# Side-chain substitutions in a nanobody designed against a DUF4926 domain

The target was a bacterial DUF4926 domain-containing protein.

Target sequence: MKMFDVVASLQDLPQQQVVKGQVGTVVEELDNDHVLVEFADVNGVAYAIATIPMGQLMKLKHAPA

Starting nanobody, numbered sequentially like the target: QVQLQESGGGLVQAGGSLRLSCAASEHSDSFIFMGWFRQAPGKEREFVAAITRLLGRAYYADSVKGRFTISRDNAKRTQYLQMSSLKPEDTAVYYCAATDKLTNALRAGNYAYWGQGTQVTVSS

Predicted starting complex, target first:
């Protein structure tokens, strides 16, 4: 996982205030197993900036046909 | 045990500037976030700004974006909050905070280490 990847949470992460399926953007690589993810609402207001293990995330693909 | 100490608070006129400092008693490579929260009388403690350990990436509350800048000096184990274009609404006790937990930087309850607070008063 790299900076600016779009990811979804695979499980509820209550300590991060993130629920399964919430979508965020990777904003920092912390170490080999962890990233910092920004979760924002539809108005672009962040509601979580959270450290998440990479194994709890799915990288999303967004490419036009 | 890490201890945090704020300094630089005071009285300033609206439109003025002030720089807060937060010194840590020892170096800690385990901190993920260092940040600032503030509390006005009768209100809940609110997020102001945070900075990450590795890249020094800064995050700000919408109410202070463009006016406040968080930075750090790792050699001095010190972080700074440069406040500009101050408004009376910025009047509060400002707290330095840090956390070594895998958690959400926007929530005060997720920070394990806190300073004593420094008063900032912005007169009209």
């Amino acid at each position: 996982m790299k900076m600016f990847d779009v990811v979804a949470s695979l499980q509820d992460l209550p300590q991060q205030q993130v629920v399964k399926g919430q979508v965020g953007t990777v904003v920092e690589e912390l170490d080999n197993d962890h990233v910092l993810v920004e979760f924002a609402d539809v108005n672009g207001v962040a509601y979580a900036i959270a450290t998440i293990p990479m194994g709890q995330l799915m990288k999303l693909k967004h490419a036009p046909a | 045990q890490v201890q945090l100490q704020e300094s630089g608070g005071g009285l300033v006129q609206a439109g003025g500037s002030l720089r807060l400092s937060c010194a840590a008693s020892e170096h800690s490579d385990s901190f993920i976030f260092m940040g600032w929260f503030r509390q006005a009388p009768g209100k809940e403690r609110e997020f102001v700004a945070a900075i990450t350990r590795l890249l020094g990436r800064a995050y700000y509350a919408d109410s202070v974006k463009g006016r406040f800048t968080i930075s750090r000096d790792n050699a001095k184990r010190t972080q700074y909050l440069q406040m500009s274009s101050l408004k009376p609404e910025d009047t509060a006790v400002y707290y330095c905070a840090a956390t070594d937990k895998l958690t959400n930087a926007l929530r005060a309850g997720n920070y394990a280490y806190w300073g004593q607070g420094t008063q900032v008063t912005v007169s009209s």

All structures and binding effects were computed, not measured.

## 1. Positions 105, 107 and 110

When A to T at position 105, R to E at 107 and N to L at 110 were introduced into CDR3, predicted binding declined. In the parent, the starting design, A105 paired its backbone with target I49, while R107 touched target Q17 and N110 hydrogen-bonded to it. Leucine cannot make that side-chain bond, but the variant could not be placed reliably, so the cause remained open.

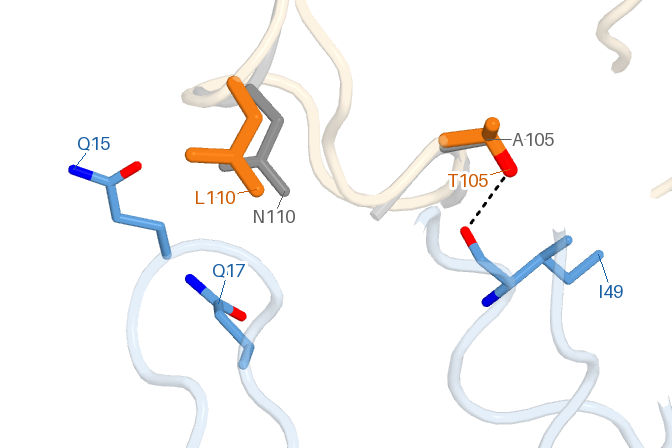
A105T and N110L beside target Q15, Q17 and I49, with old side chains gray, new ones orange and target residues blue. The close-ups each come from a single predicted structure, whose polar contacts are dashed; some don't hold up in repeat predictions, and the text doesn't count them.

## 2. Positions 102 and 104

Carrying L to S at position 102 and N to T at 104, the binder was predicted to bind less well than the parent. L102 had rested against target H34 and T51, and N104 had hydrogen-bonded to target Q17 and the I49 backbone. Smaller side chains may not have reached these partners, although no dependable complex emerged to show it.

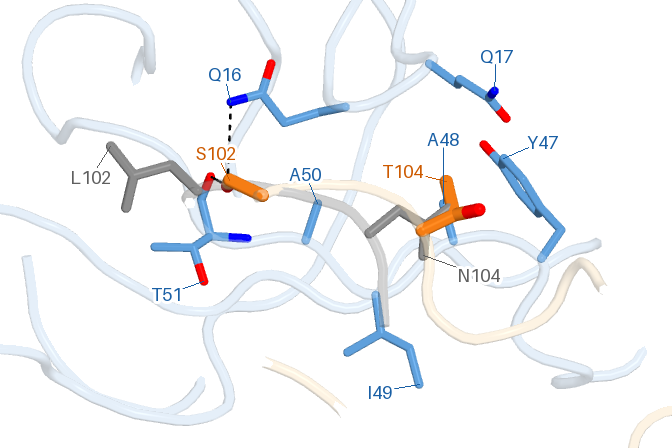
N104T and L102S near target Q16, Q17, I49 and T51.

## 3. Positions 57 and 104

The variant with R to I at position 57 and N to Y at 104 was expected to bind more weakly than the parent. R57, in CDR2, had lain against target V27. The variant's placement was uncertain, but a tyrosine ring plausibly fitted poorly where N104 had sat among target Q16, Q17 and A48.

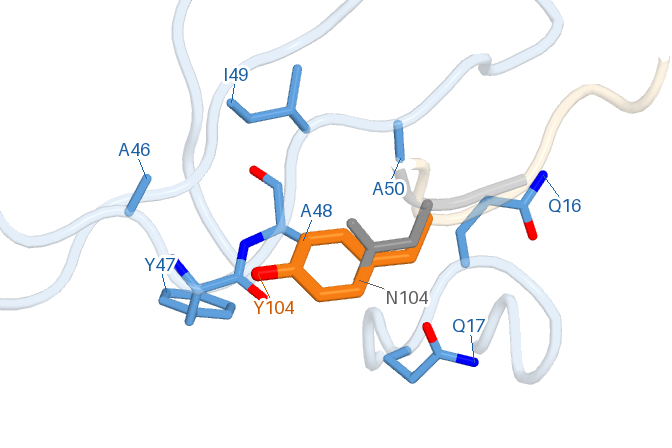
N104Y laid onto the parent's pose, near target Q16, Q17 and A48.

## 4. Positions 33 and 106

The model indicated that F to R at position 33 and L to F at 106 weakened the interface. F33, in CDR1, had covered target L36 and T51, and L106 had lain along target A46 to I49. A charge beside a leucine, or a rigid ring along that stretch, could each have been unfavorable; without a trustworthy pose, neither could be singled out.

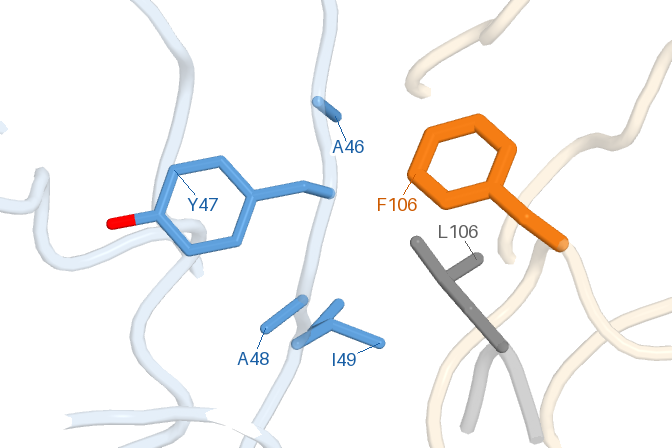
L106F beside target A46 to I49.

## 5. Positions 104 and 110

With N to D at position 104 and N to R at 110, computed binding fell. Both asparagines had hydrogen-bonded to target Q17, and no reliable arrangement was found without them. Aspartate has asparagine's shape but lacks its side-chain donor, which suggested that shape alone might not suffice at 104. As after each preceding trial, the starting design remained the parent.

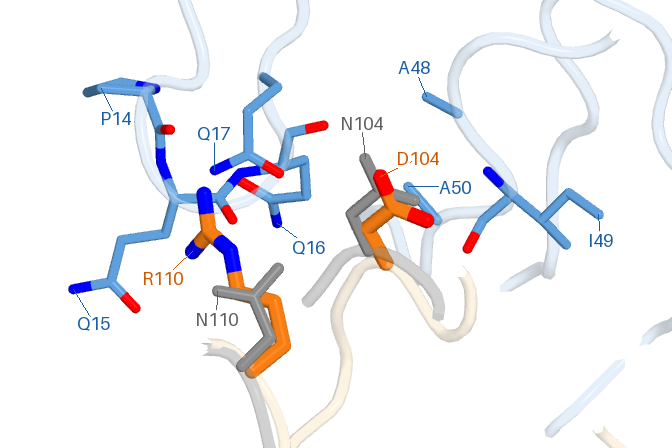
N104D and N110R laid onto the parent's pose, near target Q15, Q16, Q17 and I49.

## 6. Positions 55 and 105

Bearing L to R at position 55 and A to M at 105, the binder had better predicted binding than the parent. R55, in CDR2, gave up the backbone hydrogen bond that L55 had made to target E28, but still touched that residue and bonded to the target E29 backbone. M105 kept the backbone pairing with target I49 and added side-chain contact with it. Binder N104 and N110 also gained bonds to the backbones of target Q16 and Q15, respectively.

A positive charge near acidic residues and fuller nonpolar contact could both have helped. This variant became the parent.

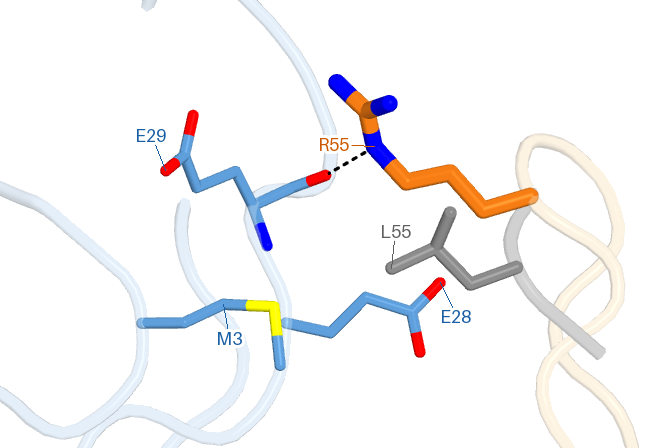
L55R near target M3, E28 and E29.

## 7. Positions 102, 103 and 112

The variant with L to N at position 102, T to V at 103 and A to N at 112 was expected to bind more strongly than the parent. N102 added hydrogen bonds to target H34 and T51, which leucine had only touched, and its backbone bonded to target Q16. V103 lost threonine's bond to the target Q15 backbone but kept its main-chain bonds to T51. Position 112 had no lasting contact either way.

Binder N104 and N110 lost their newly acquired bonds, while N104 reached the target Y47 backbone and M105 reached target L36. A small amide seemed suited to the polar surroundings of position 102, though its effect was not isolated. All three substitutions were carried forward.

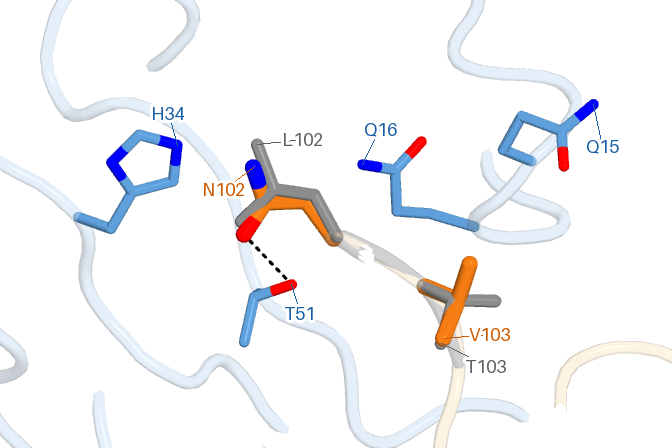
T103V and L102N near target Q15, Q16, H34 and T51.

## 8. Positions 33, 54 and 58

According to the model, F to Y at position 33, L to P at 54 and A to G at 58 strengthened the interface. Y33 kept the ring against target L36 and added hydrogen bonds to the side chain and backbone of target T51, while binder N102 and V103 lost theirs to that residue. L54 had contacted target L30 and D31, whereas P54 only grazed D31. Position 58 stayed out of steady contact.

The tyrosine hydroxyl offered the most visible explanation, but proline and glycine may also have reshaped CDR2. This variant became the parent.

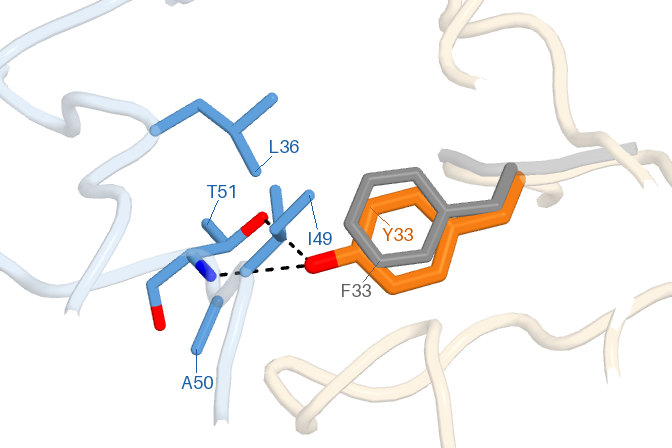
F33Y beside target L36, I49, A50 and T51.

## 9. Positions 102, 107 and 110

When N to V at position 102, R to Y at 107 and N to Y at 110 were introduced, predicted binding dropped sharply. V102 lost the hydrogen bond to target H34, and Y107 scarcely reached target Q17, which R107 had contacted. Y110 lay against target Q15 and Q17 without asparagine's bond to Q17. Bulk apparently did not replace polar pairing, and the parent was retained.

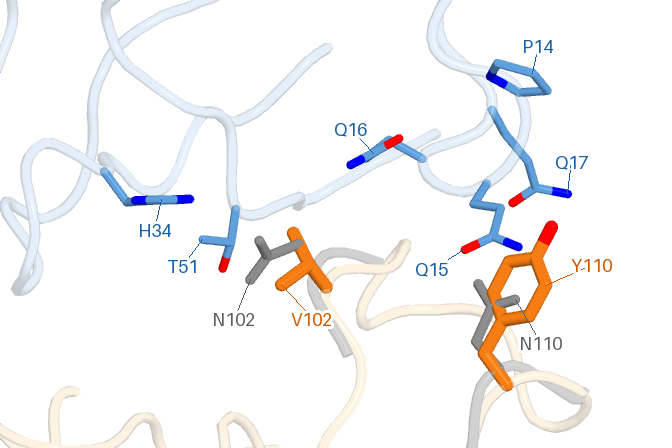
N102V and N110Y near target Q15, Q17, H34 and T51.

## 10. Positions 33 and 57

Carrying Y to V at position 33 and R to Y at 57, the binder was severely impaired in modelled binding. V33 no longer held target L36 or T51. Y57 touched target M3 as well as E28, but lacked the positive charge R57 had placed by that glutamate. Binder N102 and V103 regained their bonds to target T51, evidently without compensating, and the variant was set aside.

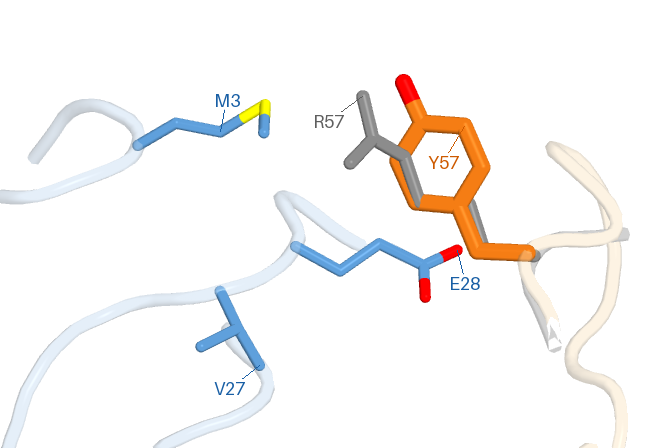
R57Y near target M3, V27 and E28.

## 11. Positions 57 and 105

The variant with R to M at position 57 and M to V at 105 was expected to bind far more weakly than the parent. Unlike R57, M57 only brushed target E28, along with M3 and V27. V105 kept its hold on target I49 but fell short of L36. Binder T52 also lost close contact with target E28, and N102 its bond to target H34. Charge at 57 and length at 105 may both have mattered; the parent kept both.

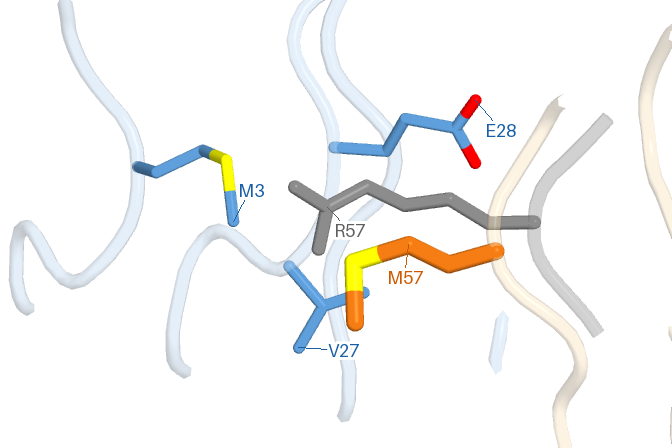
R57M near target M3, V27 and E28.

## 12. Positions 54 and 103

The model indicated that P to N at position 54 and V to Q at 103 greatly weakened the interface. N54 lost proline's faint contact with target D31. Q103, replacing a loosely contacting valine, bonded to target Q15 and the T51 backbone, while binder N102 lost its bond to target H34. These contacts did not explain so large a decline, and neither substitution was kept.

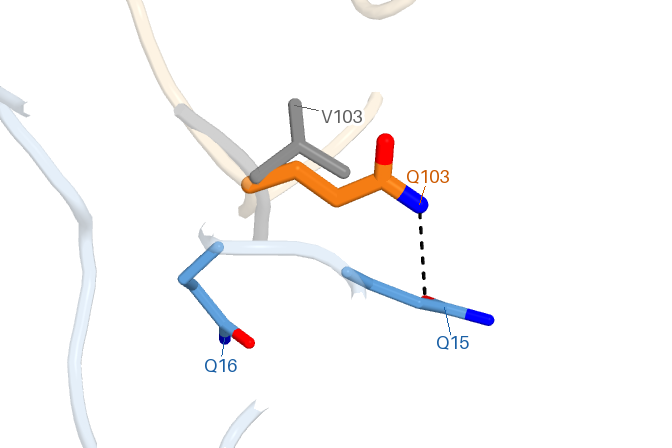
V103Q beside target Q15 and Q16.

## 13. Positions 52, 102 and 106

With T to E at position 52, N to Q at 102 and L to I at 106, computed binding deteriorated greatly. T52, in CDR2, had hydrogen-bonded to target E28; E52 instead brought a like charge close, which was probably repulsive. Q102 lost the bond to target H34, and I106 no longer reached target A46. Binder Y33 and R57 also lost contact with target L36 and E28, respectively. The parent was unchanged.

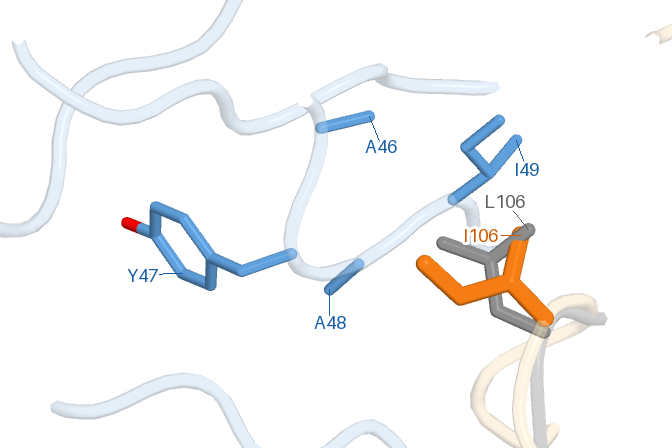
L106I beside target A46 to I49.

## 14. Positions 53 and 109

Bearing R to V at position 53 and G to E at 109, the binder had better predicted binding than the parent. R53 had only skimmed target L30, and V53 made no lasting contact. E109 hydrogen-bonded to target Q17, which glycine had not engaged, plausibly because a carboxylate accepts bonds readily from a glutamine amide. Binder N102 lost its bond to target H34, suggesting that this bond was dispensable. This variant became the parent.

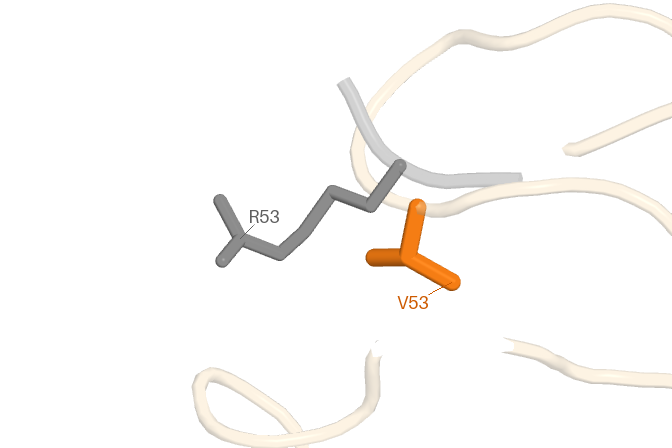
R53V, with no target residue close enough to be drawn.

## 15. Positions 59 and 107

The variant with Y to F at position 59 and R to Y at 107 was expected to bind more weakly than the parent. F59, in CDR2, preserved the ring contacts with target V27, L36 and I49 but lost the hydrogen bonds to target E28 and the V27 backbone. Y107 met target Q17 more closely than arginine had and bonded to the Y47 backbone. The missing hydroxyl at 59 probably outweighed these gains, and the parent was retained.

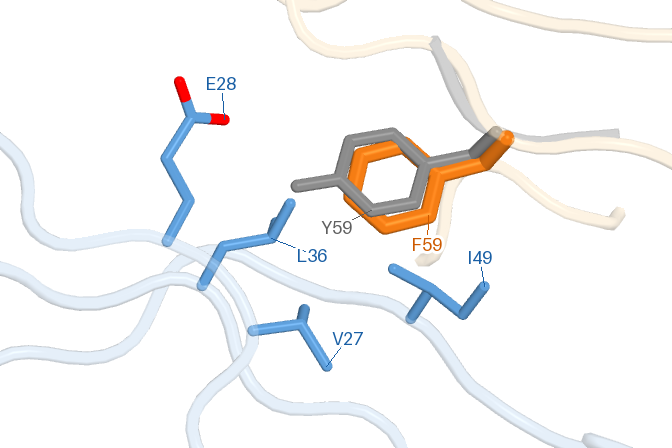
Y59F among target V27, E28, L36 and I49.

## 16. Positions 52, 104 and 106

In the model, T to I at position 52, N to I at 104 and L to V at 106 severely weakened the interface. Isoleucine could reproduce neither the bond from T52 to target E28 nor those from N104 to target Q17 and the Y47 and I49 backbones. Valine also shortened the side chain lying along target A46 to I49. These explanations remained tentative because no credible pose was obtained, and the variant was discarded.

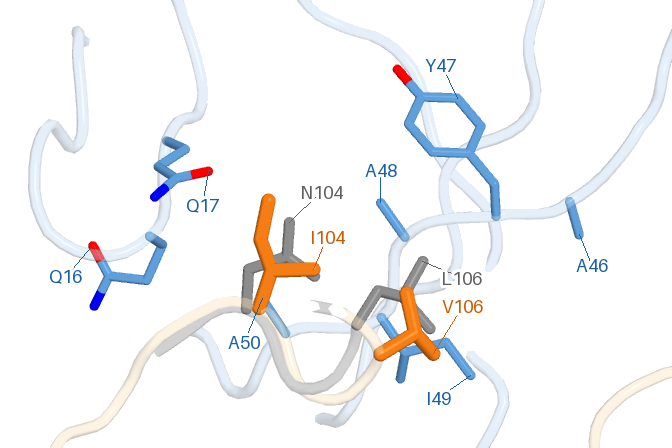
N104I and L106V near target Q16, Q17 and A46 to A50.

## 17. Positions 56, 59 and 102

When G to S at position 56, Y to S at 59 and N to D at 102 were introduced, predicted binding declined. S56 made a faint new contact with target E28, and D102 added bonds to target Q15 and T51. S59, however, lost tyrosine's hydrogen bonds and only grazed target L36 and I49, a likely cost. Binder Y33 shifted from target L36 toward T51, and E109 and N110 lost their bonds to target Q17. The parent was kept.

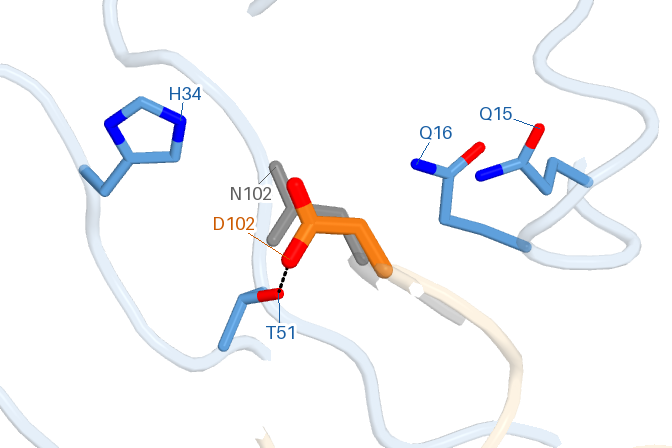
N102D near target Q15, Q16, H34 and T51.

## 18. Positions 104, 106 and 110

Carrying N to R at position 104, L to T at 106 and N to D at 110, the binder was predicted to bind far less well than the parent, which was retained. The substitutions replaced both amides bonded to target Q17 and put a smaller, polar residue along target A46 to I49. As with every variant altered at 104, the complex could not be modelled with confidence, although that position was never changed alone.

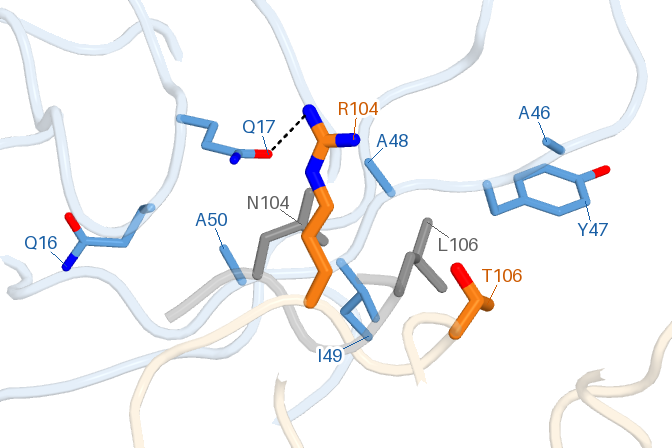
N104R and L106T near target Q16, Q17 and A46 to A50.

## What the predictions favored against this target

The best design came from trial 14 and combined the substitutions of trials 6, 7, 8 and 14. Its interface was modelled with confidence, and its predicted binding was far better than that of the starting design.

Final sequence: QVQLQESGGGLVQAGGSLRLSCAASEHSDSFIYMGWFRQAPGKEREFVAAITVPRGRGYYADSVKGRFTISRDNAKRTQYLQMSSLKPEDTAVYYCAATDKNVNMLRAENYNYWGQGTQVTVSS

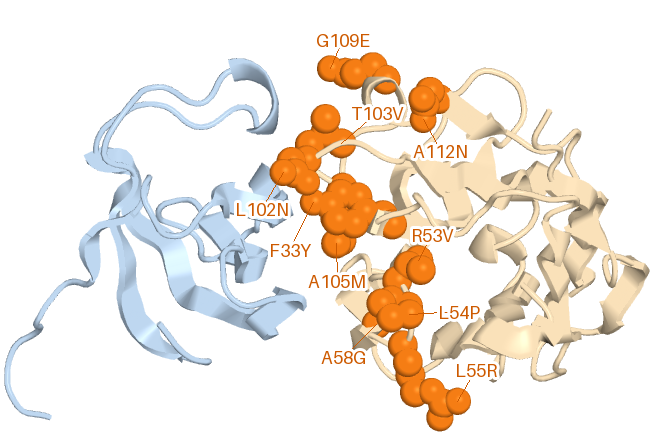
The final complex, with the target pale blue, the binder pale orange and side chains that differ from the start shown as orange spheres.

Because substitutions were always made in groups, the preferences at single positions were inferred. In CDR3, the predictions favored a small amide at 104, bonding to target Q17 and the edge of the strand at Y47 and I49. They favored a long nonpolar methionine at 105, reaching target L36 and I49 while its backbone paired with I49, and leucine at 106 along target A46 to I49. Polar partners for target Q17, E109 and N110, completed this region, with N102 beside target Q16 and T51.

In CDR1 and CDR2, the predictions favored tyrosines at 33 and 59, whose rings covered target L36 while their hydroxyls could bond to target T51 and to V27 and E28, respectively. Target E28 was best matched by a small neutral hydrogen-bonding residue, T52, and a positive one, R57.

The predictions argued against a negative charge beside target E28, against shrinking either tyrosine or removing the hydroxyl at 59, against shortening the side chain at 105, and against replacing N104, L106 or N110. New hydrogen bonds elsewhere generally did not make up for disturbing these positions.